# Side-chain swaps in a minibinder against an isochorismatase-like protein

The target was an isochorismatase-like domain-containing protein from Veillonellaceae.

Target sequence: MPQAYLLFNMQRHILSSRTDAPSLLQTIEKAIVAEKRNPTIATDLFFIHHIPQYIASSEADTLYQTTYGIHPSLLPYSLLSSTIYTGTVGCPDLLVEMKEYSRIICMGLFLDTHILMNSLALKTQFPQKEICILDKGCASTVPQIQKPTYEILSACHITIFSTTSST

Starting binder: MRDVRRFFDPDFIRDIKDAFRDALGGDEELAEEIAEFLLKHQKFPILIARREGRYRGSSPRPFYPLIRAEVRKKVREYRRQAAYV

Backbone model:
Amino acid sequence: MPQAYLLFNMQRHILSSRTDAPSLLQTIEKAIVAEKRNPTIATDLFFIHHIPQYIASSEADTLYQTTYGIHPSLLPYSLLSSTIYTGTVGCPDLLVEMKEYSRIICMGLFLDTHILMNSLALKTQFPQKEICILDKGCASTVPQIQKPTYEILSACHITIFSTTSST
Amino acid sequence: MRDVRRFFDPDFIRDIKDAFRDALGGDEELAEEIAEFLLKHQKFPILIARREGRYRGSSPRPFYPLIRAEVRKKVREYRRQAAYV
């Protein structure tokens, strides 16, 4: 059963000033570790990175790997991942890249923007797939919007995903 | 139940672990975790190709050059990112 982990905006410049970054990173890393302990499921990692649309030079490649690059705590996992770049909140490339996966688990930033928009787009295109949100693996733009966003996602048949605890 | 150690040759697994260990500054435990994770994901495409008749052998060895090429590309990209702050 192939599944994908979509890590939205887990980028150096976005996380560097956030007080909730350590907790968010810990939850996401635990989910990656738990998946490595499951011998029956193939999980692919995708980093979905928001970048300015006007970067298109050799210096842009450097910026993609530094300022806009993967947060250092997750950098070792980049060895087993794909990165998809988008200049907008929605990422149309996901509709192509996600065709082969039966379950898609979204995590990262932000529950009420990038995760909301792209998880709903995936559910619209692929109504038979399991489209999920990683429990405690998402942060909202502001705390007050988190509960209403979860309620909207649940009403749209996006489910809350939890990994099995390690024993 | 079955892990990568029963599907891939031990020498091949060691080569992949060594490549990641060198890239990670000698972190043996993380290199092992990353190598096993990568090889688990490489096992499924091979099994799918076999089931679909695109590969008729039982050994993963014909895929080793492709896997090694992907590992080298990933290590090179990782080292570039690790060199920038």
């Amino acid at each position: 059963m192939p599944q994908a982990y979509l890590l939205f905006n887990m980028q150096r410049h976005i996380l560097s000033s956030r007080t909730d970054a350590p907790s968010l990173l810990q939850t996401i890393e635990k989910a990656i570790v738990a998946e490595k302990r499951n011998p029956t499921i193939a999980t692919d990692l995708f980093f979905i990175h928001h970048i300015p649309q006007y970067i298109a030079s050799s210096e842009a490649d450097t910026l993609y790997q530094t300022t806009y690059g993967i947060h250092p705590s997750l950098l070792p996992y980049s060895l087993l991942s794909s990165t998809i770049y988008t200049g907008t909140v929605g990422c149309p490339d996901l509709l192509v890249e996600m065709k082969e996966y039966s379950r898609i688990i979204c995590m990262g930033l932000f529950l009420d923007t990038h995760i909301l928009m792209n998880s709903l787009a995936l559910k619209t295109q692929f109504p038979q797939k399991e489209i999920c949100i990683l429990d405690k693996g998402c942060a909202s733009t502001v705390p007050q919007i988190q509960k209403p966003t979860y309620e909207i996602l649940s009403a749209c048949h996006i489910t809350i995903f939890s990994t099995t605890s390690s024993t | 139940m079955r892990d990568v150690r029963r599907f891939f040759d031990p020498d091949f697994i060691r080569d992949i672990k060594d490549a990641f260990r060198d890239a990670l500054g000698g972190d043996e435990e993380l290199a092992e975790e990353i190598a096993e994770f990568l090889l688990k994901h490489q096992k499924f495409p091979i099994l799918i190709a076999r089931r679909e008749g695109r590969y008729r052998g039982s050994s993963p060895r014909p895929f080793y050059p492709l896997i090694r090429a992907e590992v080298r590309k990933k290590v090179r990209e990782y080292r570039r990112q690790a060199a920038y702050v």

Nothing here was measured experimentally; all structures and binding effects are computational predictions.

## The binder's third helix and position 82

Round 1. After I to K at position 34, in helix 3, the binder was predicted to bind more loosely. Neither version could be placed reliably on the target, so no contacts explained the drop. The starting design remained the baseline.

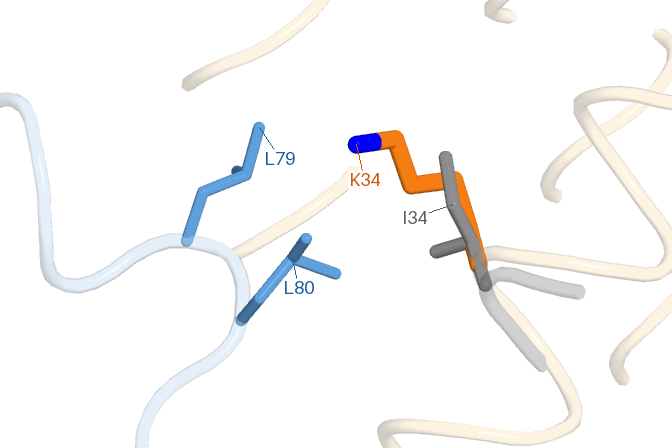
I to K at position 34, with the old binder laid onto the new pose, the old side chain gray, the new one orange, and target L79 and L80 blue. The close-ups each come from a single predicted structure, whose polar contacts are dashed; the text counts only contacts that most of the models share.

Round 2. Put simply, H to L at position 41 (helix 3) with A to F at position 82 (helix 4) made the modelled binder stick less tightly. Its placement was still uncertain, and neither swap could be blamed alone. Both were dropped.

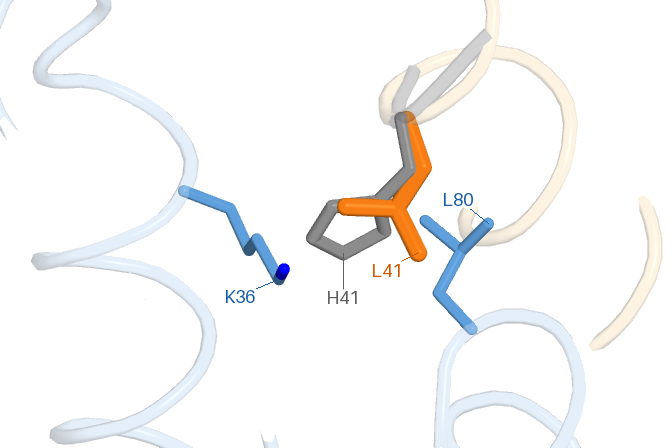
H to L at position 41 near target K36 and L80, with the old binder laid onto the new pose.

Round 3. E to Y at position 36 was evaluated for its effect on binding, and the prediction was neutral. The new ring on helix 3 found no consistent partner on the target, and the baseline kept its E.

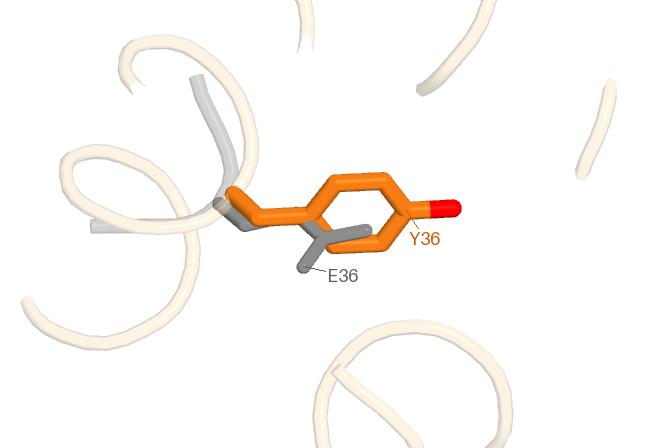
E to Y at position 36, with no target residue close enough to draw.

Round 4. F to L at position 37, when placed in the baseline, shifted predicted binding very favorably. The binder now had a defined placement, with its L37 on helix 3 resting against target K36 and L80. Both side chains are hydrophobic, so the gain probably came from shape: leucine may have fitted where a rigid ring was too bulky. This variant became the baseline.

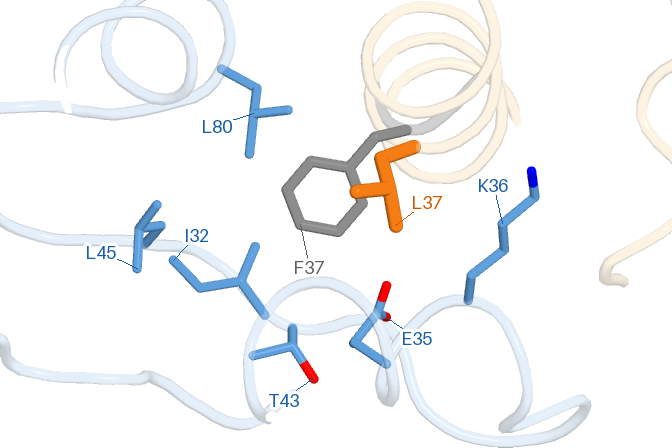
F to L at position 37 among target I32, E35, K36, T43, L45 and L80.

## The binder's C-terminal end

Round 5. With Y to S at position 84 and V to W at position 85, the modelled interface bound worse. Binder Y84, at the end of helix 4, had lain against target Q65 and T66 and hydrogen-bonded through its backbone to target R12. Serine still bonded to R12 and touched T66, but lost Q65. In the binder's tail, V85 had met target P72, whereas tryptophan only grazed R12. Either loss of packing could have mattered, and neither swap was kept.

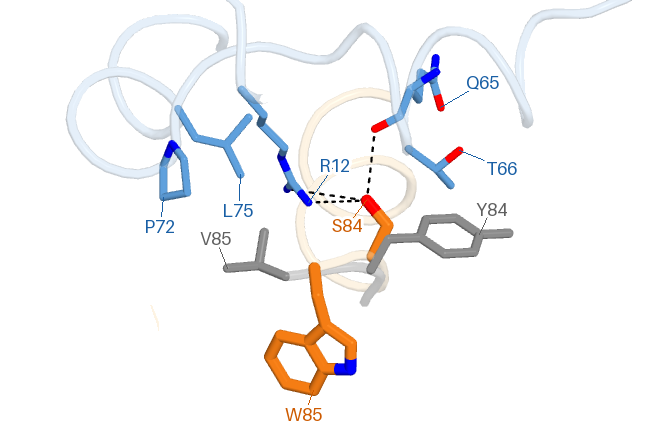
Y to S at position 84 and V to W at position 85, with target R12, Q65, T66 and P72.

Round 6. After Q to K at position 81, the binder was expected to bind more loosely. Lysine preserved this helix 4 position's packing against target Q65 and L75, but the hydrogen bond from its backbone to target R12 disappeared. A positive charge near that arginine may have been unwelcome. The baseline kept Q81.

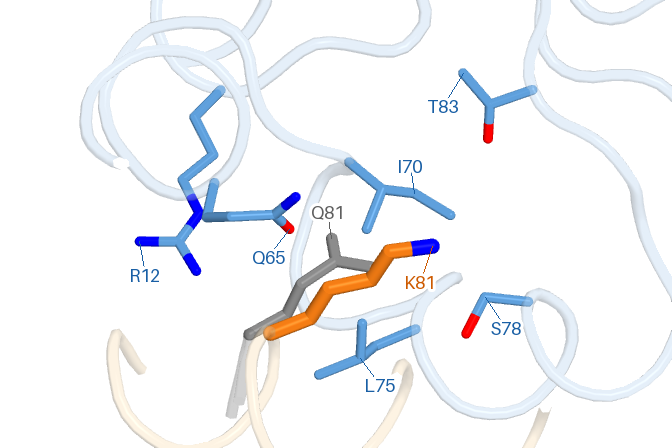
Q to K at position 81, with target R12, Q65 and L75.

## Contacts along helices 3 and 4

Round 7. H to K at position 41 with K to Y at position 74 made the binder stick far less tightly in the prediction. Binder H41 had touched target A42 and T43 and hydrogen-bonded to the T43 backbone. Binder K74 had lain along target L79 and bonded to the backbone of target S81. The variant had no reliable placement, perhaps because those bonds depended on side-chain reach and geometry. The swaps' effects could not be separated, and both were discarded.

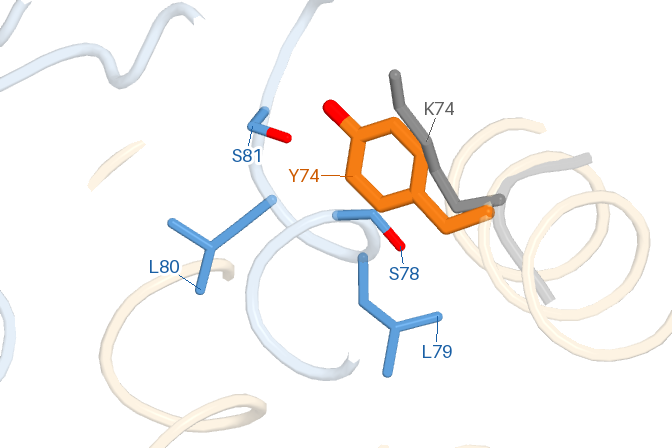
K to Y at position 74, laid onto the earlier design's pose beside target S78, L79, L80 and S81.

Round 8. E to H at position 33 and L to D at position 37 were evaluated together, and the computed effect on binding was strongly unfavorable. Binder E33 had only brushed target V33 and K36, while binder L37 had nestled against target K36 and L80. Afterward, the binder no longer settled convincingly on the target. Burying aspartate's charge at a hydrophobic contact seemed the likelier cause, though it was not tested alone. The baseline stood.

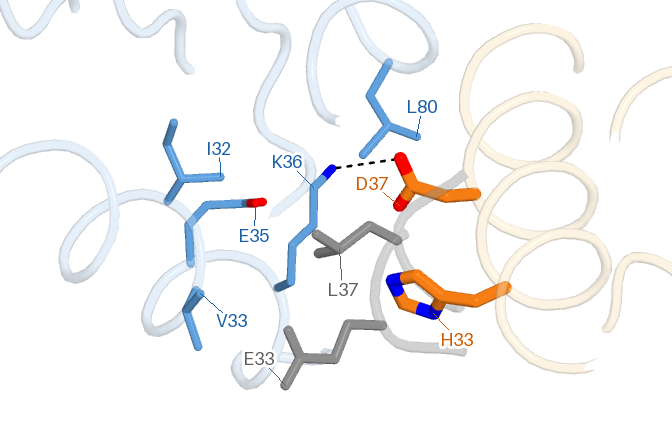
E to H at position 33 and L to D at position 37, with target V33, K36 and L80.

Round 9. Y to E at position 84, introduced alone into the baseline, shifted predicted binding very unfavorably. The tyrosine had covered target Q65 and T66, and with glutamate the whole binder's placement became uncertain. Although target R12 offered an opposite charge nearby, the ring's broad packing surface was apparently worth more. The binder kept Y84.

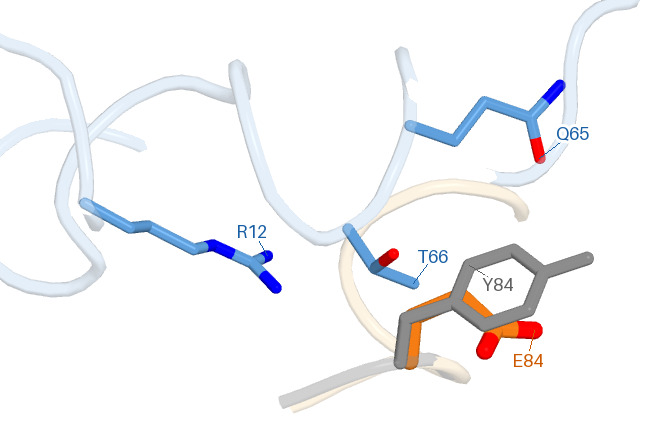
Y to E at position 84, with target R12, Q65 and T66.

Round 10. For the variant with Y to M at position 78, the computed interface bound far worse. Binder Y78, on helix 4, had spanned a hydrophobic patch formed by target L75, P76 and L79. Methionine is hydrophobic too, yet it gave no dependable complex, suggesting that a flexible chain could not replace a flat ring here. The swap was dropped.

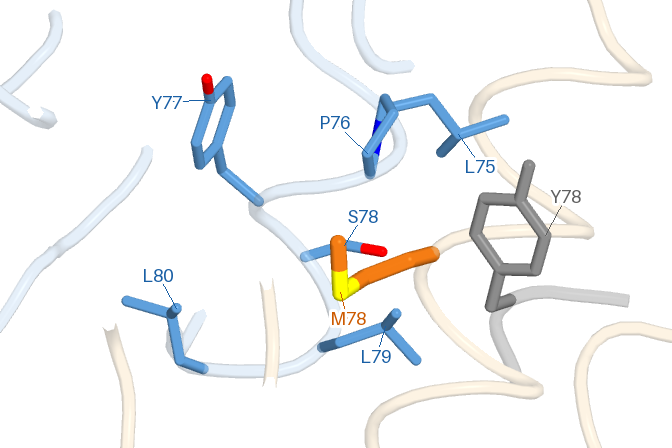
Y to M at position 78, laid onto the earlier design's pose near target L75, P76 and L79.

Round 11. After L to F at position 38 and I to R at position 48, the binder was predicted to bind far more tightly. Binder L38 had only skimmed target L79, whereas phenylalanine pressed against target L80. Position 48, also on helix 3, had no lasting target contact either way, while the binder's unchanged F44 gained contact with target I41. Better hydrophobic packing was a plausible explanation, but an indirect contribution from the arginine could not be excluded. Both swaps entered the baseline.

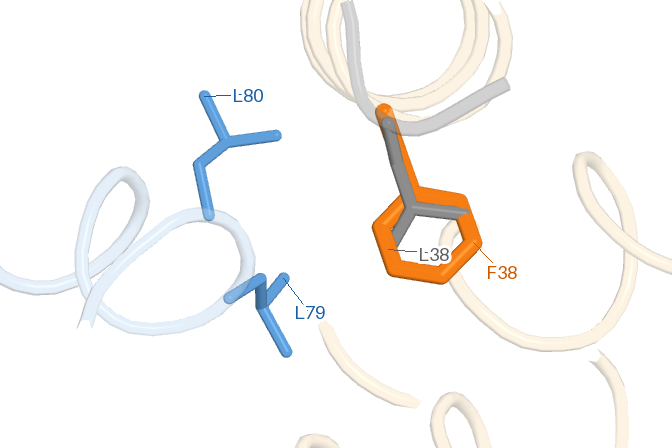
L to F at position 38, with target L79 and L80.

Round 12. Put simply, H to Q at position 41 made the modelled binder stick much more tightly. Histidine had touched target T43 and hydrogen-bonded to its backbone. Glutamine kept that bond, added another to the backbone of target L80, and moved its packing to L80. Its flexible amide can both donate and accept hydrogen bonds, which probably let it bridge these separate stretches of the target. Binder F38 lost its own contact with L80, but the variant became the baseline.

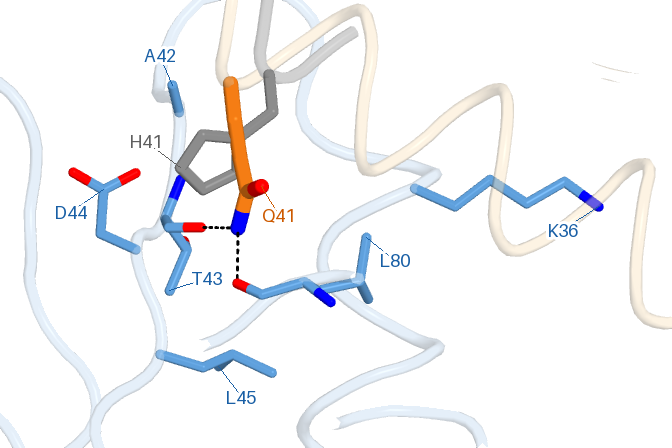
H to Q at position 41, with target A42, T43 and L80.

## Around the central contacts

Round 13. L to I at position 24 and K to H at position 40 were evaluated together, and the binding prediction was unfavorable. On helix 2, binder L24 had reached target P76 and L79, while isoleucine reached only L79. On helix 3, binder K40 had hydrogen-bonded to the backbones of target E35, N38 and I41, where a helix gives way to a loop. Histidine instead leaned on target P39 and A42. Lysine's long reach and charged tip likely suited the backbone carbonyls there, although either swap could have caused the decline. Neither was kept.

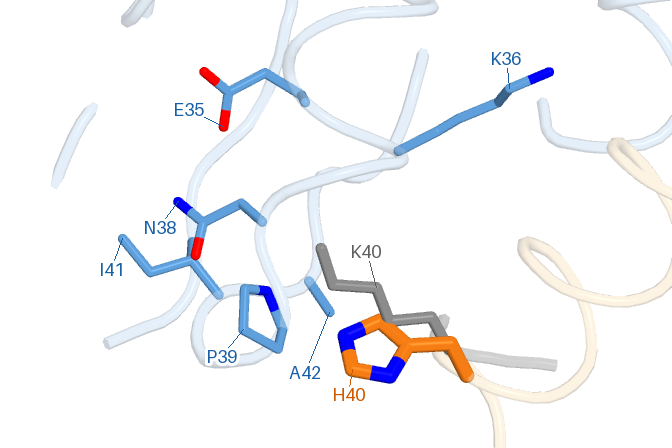
K to H at position 40, with target E35, N38, P39, I41 and A42.

Round 14. E to L at position 33, when placed in the baseline, left predicted binding about where it was. Glutamate had rested on target V33, and leucine reached target K36 as well. Meanwhile, binder I34 lost contact with target P76, and binder K40 lost its bond to the backbone of target I41. The gain and losses may have cancelled, and the binder retained E33.

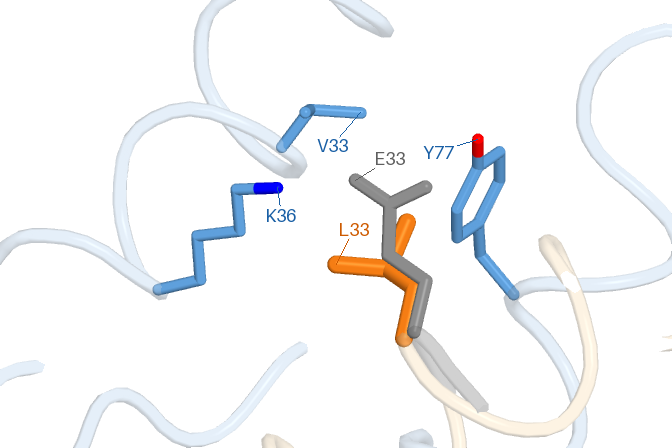
E to L at position 33, with target V33, K36 and Y77.

Round 15. With E to Y at position 36, now tried in the current baseline, the modelled interface bound about the same. Both side chains lay against target K36. Glutamate had shown no salt bridge to it, which may explain why removing the charge cost little. The swap was not carried forward.

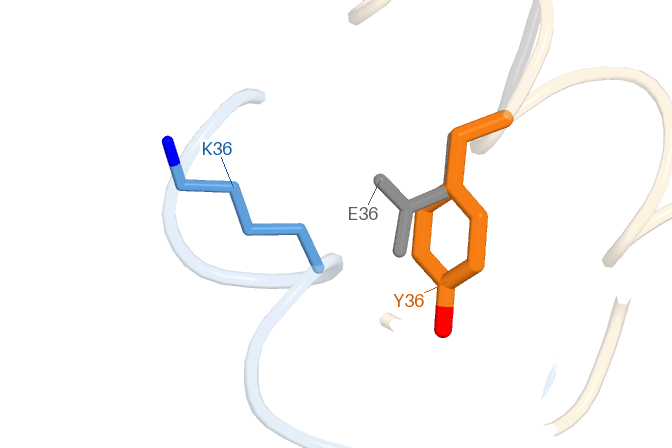
E to Y at position 36 beside target K36.

Round 16. After Q to S at position 81 and Y to F at position 84, the binder was expected to bind much as before. Serine kept contact with target L75 and hydrogen-bonded to target Q65, but this position's backbone bond to target R12 was lost. Phenylalanine reproduced tyrosine's packing against target Q65 and T66 and its backbone bond to R12, suggesting that the ring mattered more than the hydroxyl. The baseline was unchanged.

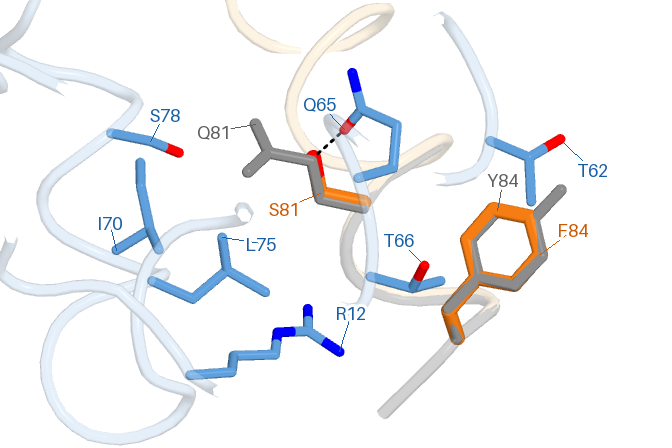
Q to S at position 81 and Y to F at position 84, with target R12, Q65, T66 and L75.

## The whole interface

The best design was the baseline from round 12, carrying F to L at position 37, L to F at position 38, H to Q at position 41 and I to R at position 48. It was predicted to bind far better than the start, through a confidently modelled interface.

Best design: MRDVRRFFDPDFIRDIKDAFRDALGGDEELAEEIAELFLKQQKFPILRARREGRYRGSSPRPFYPLIRAEVRKKVREYRRQAAYV

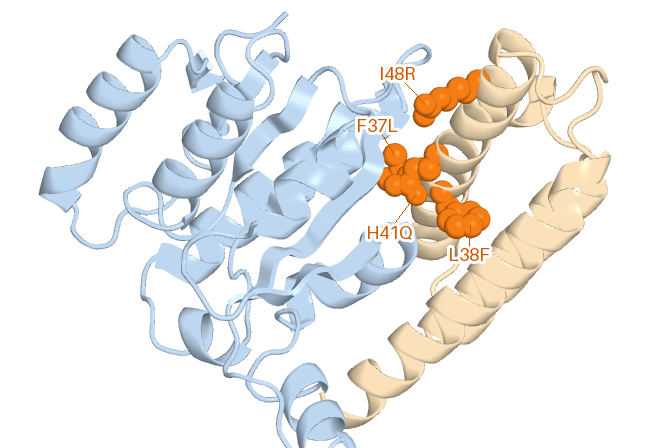
The whole final complex, with the target pale blue, the binder pale orange and the side chains that differ from the start as orange spheres.

The predictions favored hydrophobic cover over the target's helical stretch from L75 to L80, supplied by binder F20, L24, L30, I34, L37 and Y78. The clearest preferences were for leucine over phenylalanine at binder position 37 and tyrosine over methionine at 78. An aromatic ring at 84 appeared to suit target Q65 and T66. Binder F38 and R48 were supported only as a pair.

They also favored polar side chains able to reach the target's backbone. Glutamine at binder position 41, bridging target T43 and L80, had the most direct support, while the case for lysines at 40 and 74 rested on contacts and paired swaps. Binder positions 33 and 36 tolerated leucine and tyrosine respectively, and 81 tolerated serine alongside F84.

On these predictions, the binder residues to avoid were lysine at 34 or 81, phenylalanine and probably aspartate at 37, methionine at 78, and glutamate at 84.